# Antibody Fv substitutions against a Pelagibacteraceae DUF695 protein

Target sequence: MNFVGTTTYEGTKKDADELYSMFKDDLAKCTSSFEWAHIREGKMIFIANVTDEEKFYALFEDQRSKDWNAKFNAKDEAWKLEKIM

Starting Fv: VH: DVQLQESGPSLVKPSQTLSLTCSVTGDSITSDSWSWIRKFPGNRLEYMGYVSYSGSATYNPSLKSRISITRDTSKNQYYLDLNSVTTEDTATYYCANYKLRYWGQGTLVTVSA VL: DIVLTQSPATLSVTPGNSVSLSCRASQSVAFFLHWYQQKSHESPRLLIKAVPFRASGIPSRFSGSGSGTDFTLSINSVETEDFGMYFCQQNLNLITTFGGGTKLEIK

In silico complex, binder last:
């Protein structure tokens, strides 16, 4: 795994499920592994092994992502991971 | 191969509405979001706004009382209307896709009496 | 309102030498920083997207670096075809902004 991120948003877990459904095929094209979970209502986390960073970054610039973020006042944070073991 | 071409008048009088058309070929207008950008004399670029793949529009707040961006999916075209123009609206106007990868050639619009 | 400040405004260089162009953002734009070249009478051309990725067909002498608020476009061994205007652009928000530009001219 080489990426982790969180999103806080003003919505329900169902709204987050819909976001994942919208992008799951696109994520499969640029990751060899993508796992995500609800932390709580209004917060979710992902961890991924990104194989194509350019395509992965493009998903954050996708108009569908920007529309969802605007609708739910979402704030994204992401970090690159360095494997130590 | 996506191509964009601006069309419209090159001269507009003050207080009138500036209206431009962008014709898109090589892709369906519903598969992307589409922008208008202008370059003023002196090389300053200003992003004006876009019409989304869903047909809704978002505008630069500095223009929002004067600007309208719309589309016609049957003609594969989208449009800029800028109301109440002044000489300060003299610029080269570009159409482009949302990610600003594909640009039209640009069209110079002069606002003068 | 994210302001991008480019420096210098004009950069004179002899072909074959290397240059760096600066873009500073008034607040963090993360990786949402892009670079364009515009030559006289041409449309802007995308060089670098989402730092550091070169757009398709862009020569390897162009490279982008930085993150957050401080970004650099580097041109290694400038060629005569590279003279023109260079703009940075951020698209963190729905409405994008551009820097004021750097003119690259022959010394």
């Amino acid at each position: 795994m080489n990426f982790v991120g969180t999103t806080t948003y003003e919505g329900t877990k169902k709204d987050a499920d819909e976001l994942y459904s919208m992008f799951k095929d696109d994520l499969a094209k640029c990751t060899s592994s993508f796992e995500w979970a609800h932390i709580r209502e209004g917060k979710m986390i992902f961890i991924a092994n990104v194989t194509d960073e350019e395509k992965f970054y493009a998903l954050f610039e996708d108009q569908r992502s920007k529309d969802w973020n605007a609708k739910f006042n979402a704030k994204d944070e992401a970090w690159k991971l360095e494997k130590i073991m | 191969d996506v191509q964009l071409q601006e069309s419209g008048p090159s001269l507009v009088k003050p207080s009138q509405t500036l209206s431009l058309t962008c014709s898109v070929t090589g892709d369906s207008i519903t598969s992307d979001s589409w922008s208008w950008i202008r370059k003023f004399p002196g090389n300053r670029l200003e992003y004006m706004g876009y019409v989304s793949y869903s047909g809704s529009a978002t505008y630069n707040p500095s223009l929002k009382s004067r600007i309208s961006i719309t589309r016609d999916t049957s003609k594969n075209q989208y449009y800029l209307d800028l109301n109440s123009v002044t000489t300060e609206d003299t610029a080269t106007y570009y159409c482009a896709n949302y990610k600003l990868r594909y640009w039209g050639q640009g069209t110079l619009v002069t606002v003068s009496a | 309102d994210i302001v991008l400040t480019q420096s210098p405004a004009t950069l004179s260089v002899t072909p074959g030498n290397s240059v760096s162009l600066s873009c500073r953002a008034s607040q963090s734009v993360a990786f949402f920083l892009h670079w364009y070249q515009q030559k006289s009478h041409e449309s802007p051309r995308l060089l670098i997207k989402a730092v550091p990725f070169r757009a398709s067909g862009i020569p390897s002498r162009f490279s982008g670096s930085g993150s957050g608020t401080d970004f650099t476009l580097s041109i290694n061994s400038v060629e005569t075809e590279d003279f023109g205007m260079y703009f940075c652009q951020q698209n963190l928000n729905l409405i994008t902004t551009f820097g004021g530009g750097t003119k690259l001219e022959i010394k």

The target was a DUF695 domain-containing protein from unclassified Pelagibacteraceae, possibly a single domain of it. The site was mostly helical, with acidic E53, E54, E61 and D67 lying among Y57, A58, F60, Q63, K66 and A70. The heavy chain (HC) faced the region around Q63, while the light chain (LC) reached from E53 to K66. Binder residues are marked HC or LC, and numbering is sequential along each chain. All structures and binding outcomes were computed rather than measured. Each mutant was made from, and compared with, the current lead, initially the starting Fv.

1. HC Y98F gave a predicted loss. The CDR-H3 tyrosine had rested against target Q63 and hydrogen-bonded to it, whereas the mutant could not be placed reliably. Phenylalanine lacks only the hydroxyl, which suggested that this group mattered.

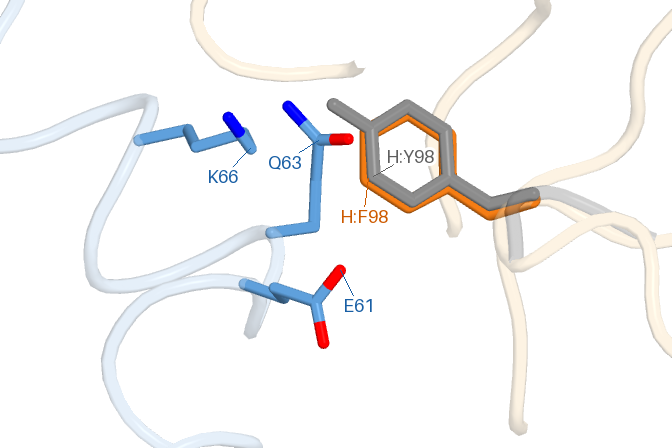
HC Y98F overlaid on the lead's pose near target E61, Q63 and K66, with the old side chain gray, the new one orange and target residues blue. Only one of the repeated predictions is pictured each time, with dashes for its possible hydrogen bonds; some don't hold up in repeat predictions, and the text doesn't count them.

2. HC S33D also produced a predicted loss. The CDR-H1 serine had only grazed target Q63, and the mutant's position was uncertain. An added carboxylate may have been unwelcome on this acidic surface.

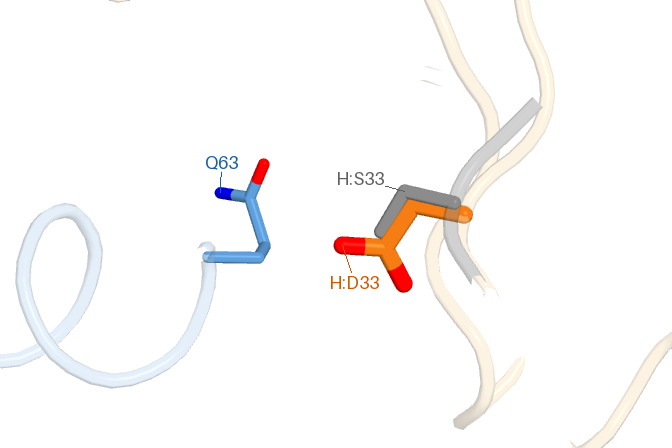
HC S33D overlaid on the lead's pose beside target Q63.

3. HC Y53V + LC F32Y left predicted binding essentially unchanged. In CDR-H2, HC Y53 had lain against target Q63 and R64 and hydrogen-bonded to D67; valine merely brushed Q63. In CDR-L1, LC Y32 kept the phenylalanine's contacts with target F60 and E61 and added K66. HC Y50 lost its hydrogen bond to target Q63. Opposing effects may have cancelled, and the lead stayed the same.

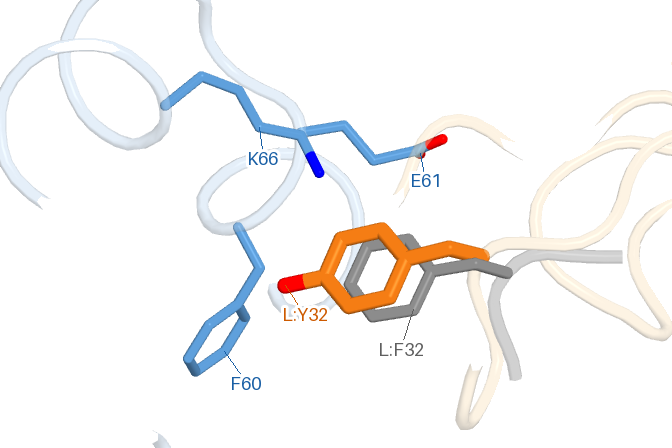
LC F32Y with target F60, E61 and K66.

4. LC F31Y led to a predicted loss. This CDR-L1 phenylalanine had nestled against target Y57 and F60, but the mutant yielded no dependable model. A hydroxyl may have been costly to bury against these aromatic rings.

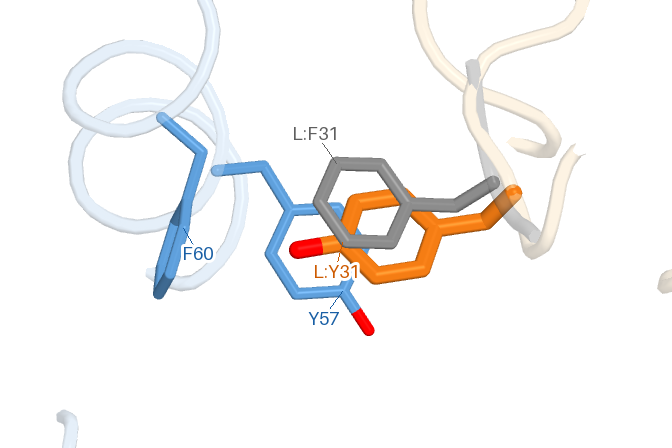
LC F31Y overlaid on the lead's pose with target Y57 and F60.

5. HC S52R + LC P52K brought a predicted gain and became the current lead. Where serine had scarcely reached target Q63, HC R52 in CDR-H2 lay against it and formed a salt bridge with D67. In CDR-L2, where proline had made no stable contact, LC K52 paired with target E53, although near the like-charged K80. HC Y50 exchanged its hydrogen bond to target Q63 for one to D67, and HC Y53 left target R64. Both new charges complemented acidic residues, but neither substitution could be credited separately.

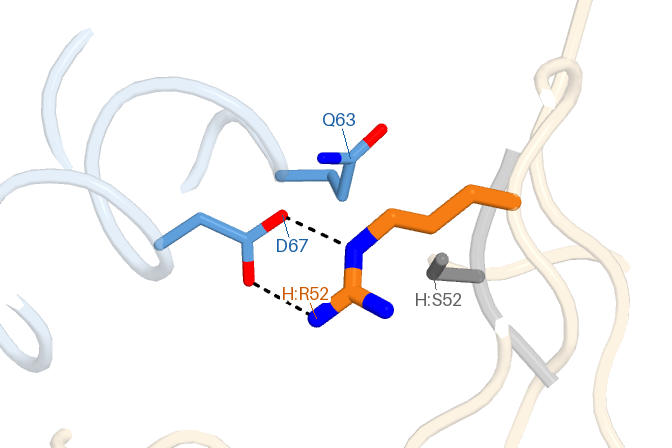
HC S52R with target Q63 and D67.

6. HC Y50V caused a large predicted loss. The CDR-H2 tyrosine had contacted target Q63 and hydrogen-bonded to D67, and the mutant's binding mode was unresolved. Valine presumably lacked the reach and polar tip for that role.

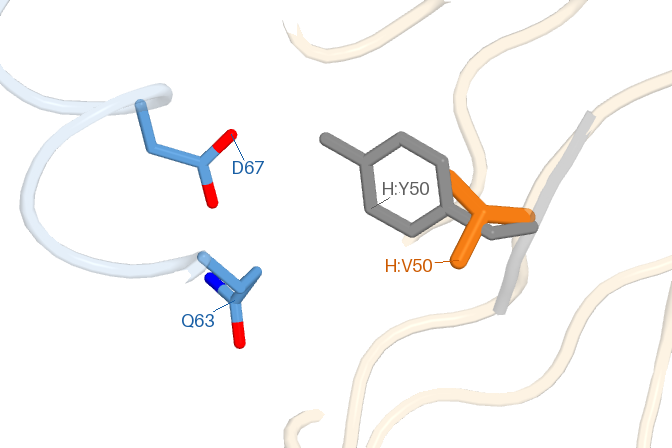
HC Y50V overlaid on the lead's pose with target Q63 and D67.

7. With HC K99Y, the predicted loss was again large. The CDR-H3 lysine had lain along target E61, and no reliable complex emerged without it. A flexible, positive side chain probably suited this acidic neighbourhood better than a rigid ring.

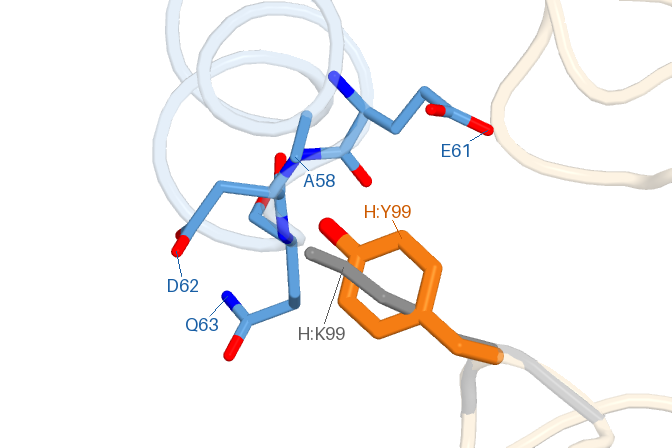
HC K99Y overlaid on the lead's pose with target A58, E61, D62 and Q63.

8. LC N93D resulted in a large predicted loss. The CDR-L3 asparagine had only skimmed target K66, and the mutant could not be positioned with confidence. So slight a contact did not explain the result, though the target's nearby acids may have disfavored the negative charge.

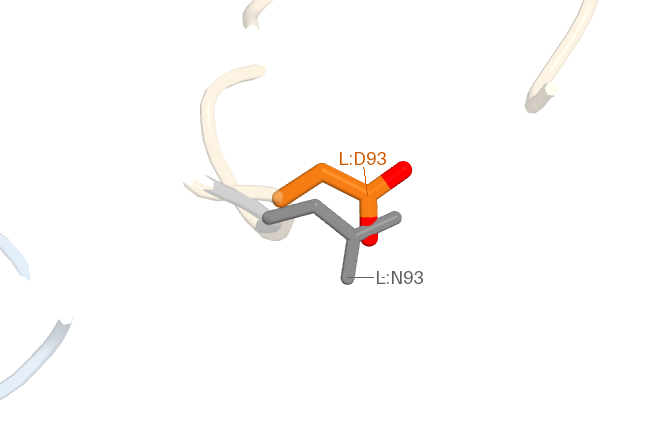
LC N93D overlaid on the lead's pose, with no target residue close enough to be drawn.

9. A large predicted loss followed LC L94F. The CDR-L3 leucine had fitted against target K66 and A70, while the mutant's placement was doubtful. The broad, flat ring may have matched that surface poorly.

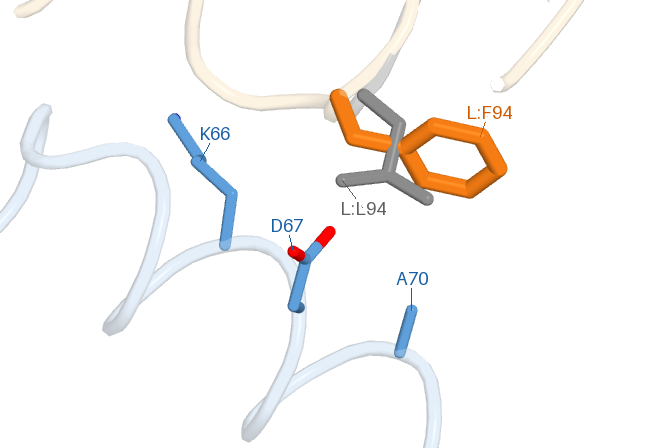
LC L94F overlaid on the lead's pose with target K66, D67 and A70.

10. LC L94M likewise incurred a large predicted loss. No trustworthy model showed whether methionine could replace leucine against target K66 and A70. As methionine is hydrophobic and similar in size, the two substitutions here pointed to a preference for leucine's branched shape.

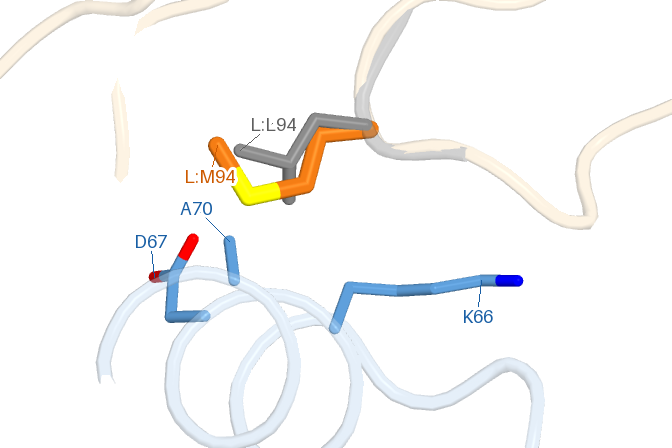
LC L94M overlaid on the lead's pose with target K66, D67 and A70.

11. HC R52I delivered a large predicted gain and was carried forward as the current lead. Isoleucine kept the contact with target Q63 but gave up the salt bridge to D67. The contacts alone did not explain the gain. A compact hydrophobic side chain may have covered Q63 better than the original serine, without arginine's cost in desolvation and lost flexibility.

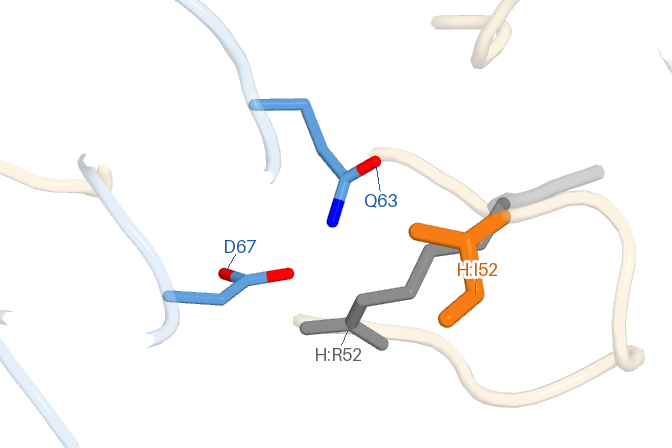
HC R52I with target Q63 and D67.

12. HC Y50L showed a large predicted loss. The hydrogen bond to target D67 disappeared, and leucine hardly met Q63. HC Y53 gained contact with target Q63 and R64, and HC Y98 bonded to the E61 backbone. However, HC K99 lost both its contact with target E61 and its hydrogen bond to the A58 backbone, while LC L94 left target A70. Together with the valine result, this suggested that the tyrosine helped seat the wider interface.

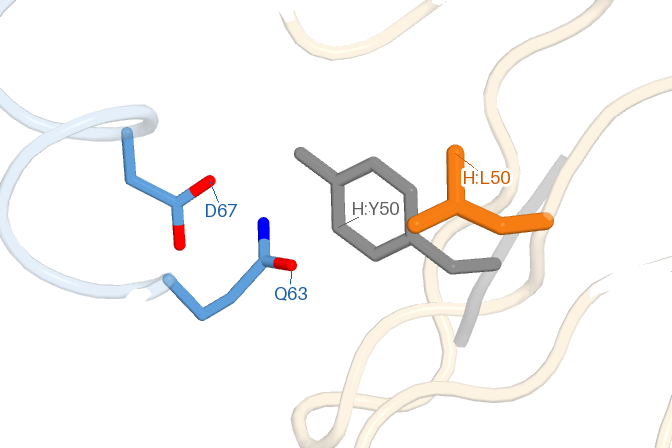
HC Y50L with target Q63 and D67.

13. For LC F32W + LC L92F, a large loss was predicted. LC F32 had contacted target F60, E61 and K66; tryptophan kept the first two and reached Y57, hydrogen-bonding to its backbone. In CDR-L3, LC L92 had made a backbone hydrogen bond to target K66, but phenylalanine held no lasting contact. HC K99 lost target A58 and E61, and LC F31 lost target F60. The added bulk may have displaced neighbours, though either substitution could have been responsible.

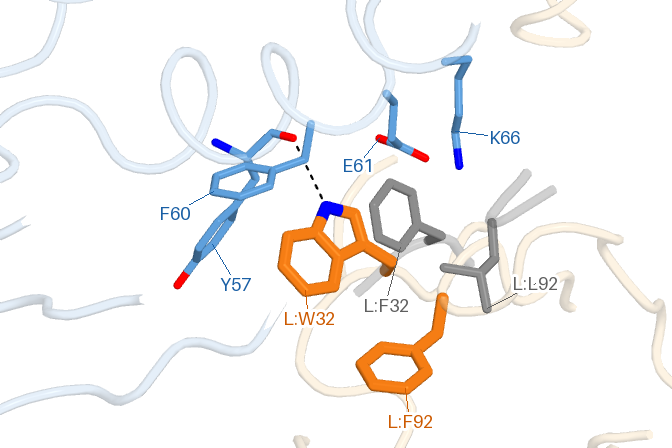
LC F32W + LC L92F with target Y57, F60, E61 and K66.

14. LC F32V registered a predicted loss. Valine retained target E61 but no longer reached F60 or K66. HC Y98 and LC N91 gained hydrogen bonds to target K66, and LC A50 met target Y57, while LC L92 lost its backbone bond to K66. The new contacts apparently did not compensate for the missing ring.

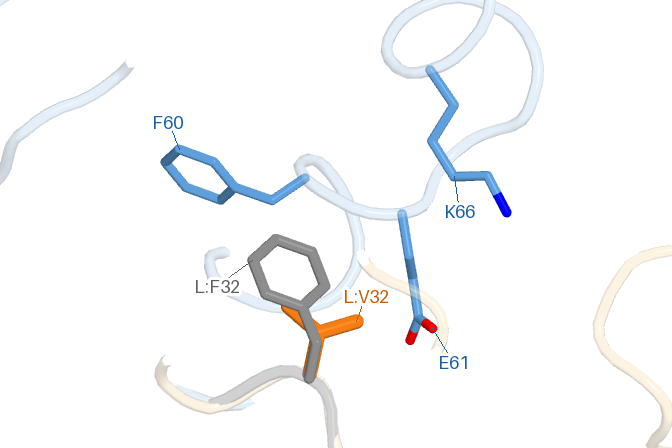
LC F32V with target F60, E61 and K66.

15. HC Y98D + HC K99S came with a large predicted loss. The tyrosine had contacted target Q63, and the lysine had engaged E61 and the A58 backbone; the mutant had no credible docking position. Shortening both side chains and making CDR-H3 more negative probably suited the acidic site poorly, but the effects were not separable.

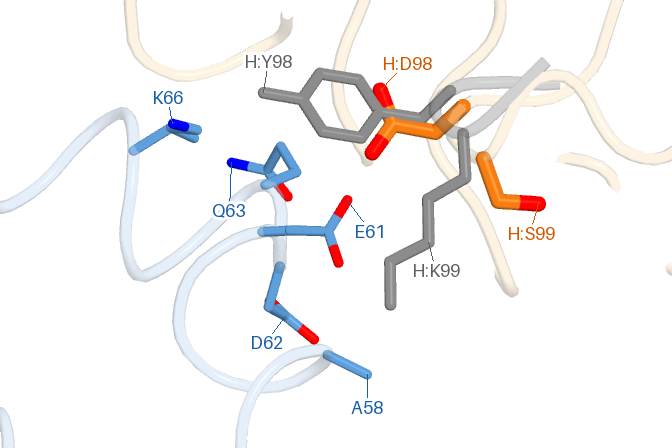
HC Y98D + HC K99S overlaid on the lead's pose with target A58, E61, D62, Q63 and K66.

16. LC F32Y yielded a predicted gain and became the current lead. Tyrosine stayed against target F60 and E61 but lost contact with K66, which gained a hydrogen bond from the LC N93 backbone. The ring was preserved, and the hydroxyl may have subtly shifted its surroundings. In mutant 3 this substitution had accompanied HC Y53V on an earlier lead, so its own effect was seen only here.

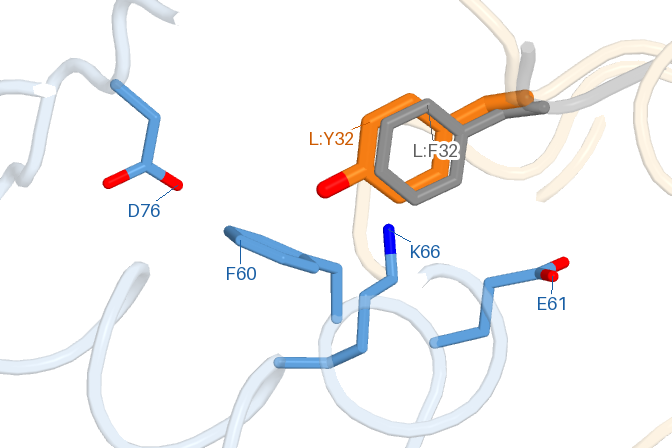
LC F32Y with target F60, E61, K66 and D76.

The best design was mutant 16, carrying HC S52I + LC F32Y + LC P52K. It showed a large predicted gain over the starting Fv, with a confidently modelled interface.

Final Fv: VH: DVQLQESGPSLVKPSQTLSLTCSVTGDSITSDSWSWIRKFPGNRLEYMGYVIYSGSATYNPSLKSRISITRDTSKNQYYLDLNSVTTEDTATYYCANYKLRYWGQGTLVTVSA VL: DIVLTQSPATLSVTPGNSVSLSCRASQSVAFYLHWYQQKSHESPRLLIKAVKFRASGIPSRFSGSGSGTDFTLSINSVETEDFGMYFCQQNLNLITTFGGGTKLEIK

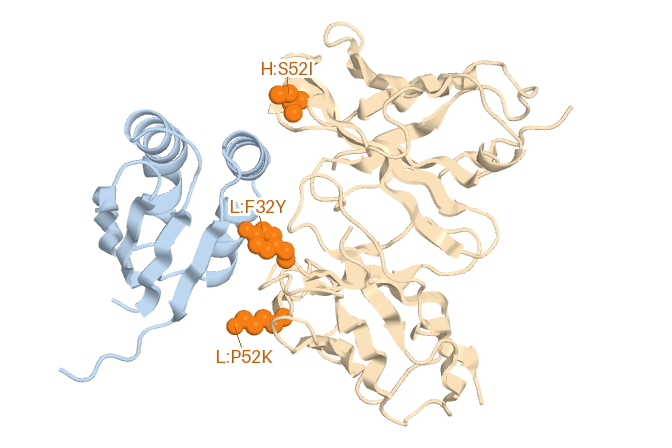
The final complex, with the target pale blue, the binder pale orange and side chains that differ from the start shown as orange spheres.

For this target, the predictions favored aromatic cover of Y57, F60 and E61, with phenylalanine at LC 31 and tyrosine at LC 32. Around target Q63 and D67, they favored tyrosines at HC 50 and HC 98, with isoleucine at HC 52 preferred to a salt-bridging arginine. Lysine suited HC 99 beside target A58 and E61, and leucine suited LC 94 against target K66 and A70.

The modelled interface also used CDR-L3 backbone hydrogen bonds to target K66, and bonds from LC H34 and LC N91 to target E61. LC K49 and LC K52 paired with target E54 and E53, respectively, beside the LC F53 ring, although none of these residues was tested alone. The predictions disfavored adding aspartate near the site, aliphatic replacements at HC 50 or LC 32, other hydrophobic shapes at LC 94, and enlarging LC 32 and LC 92 together.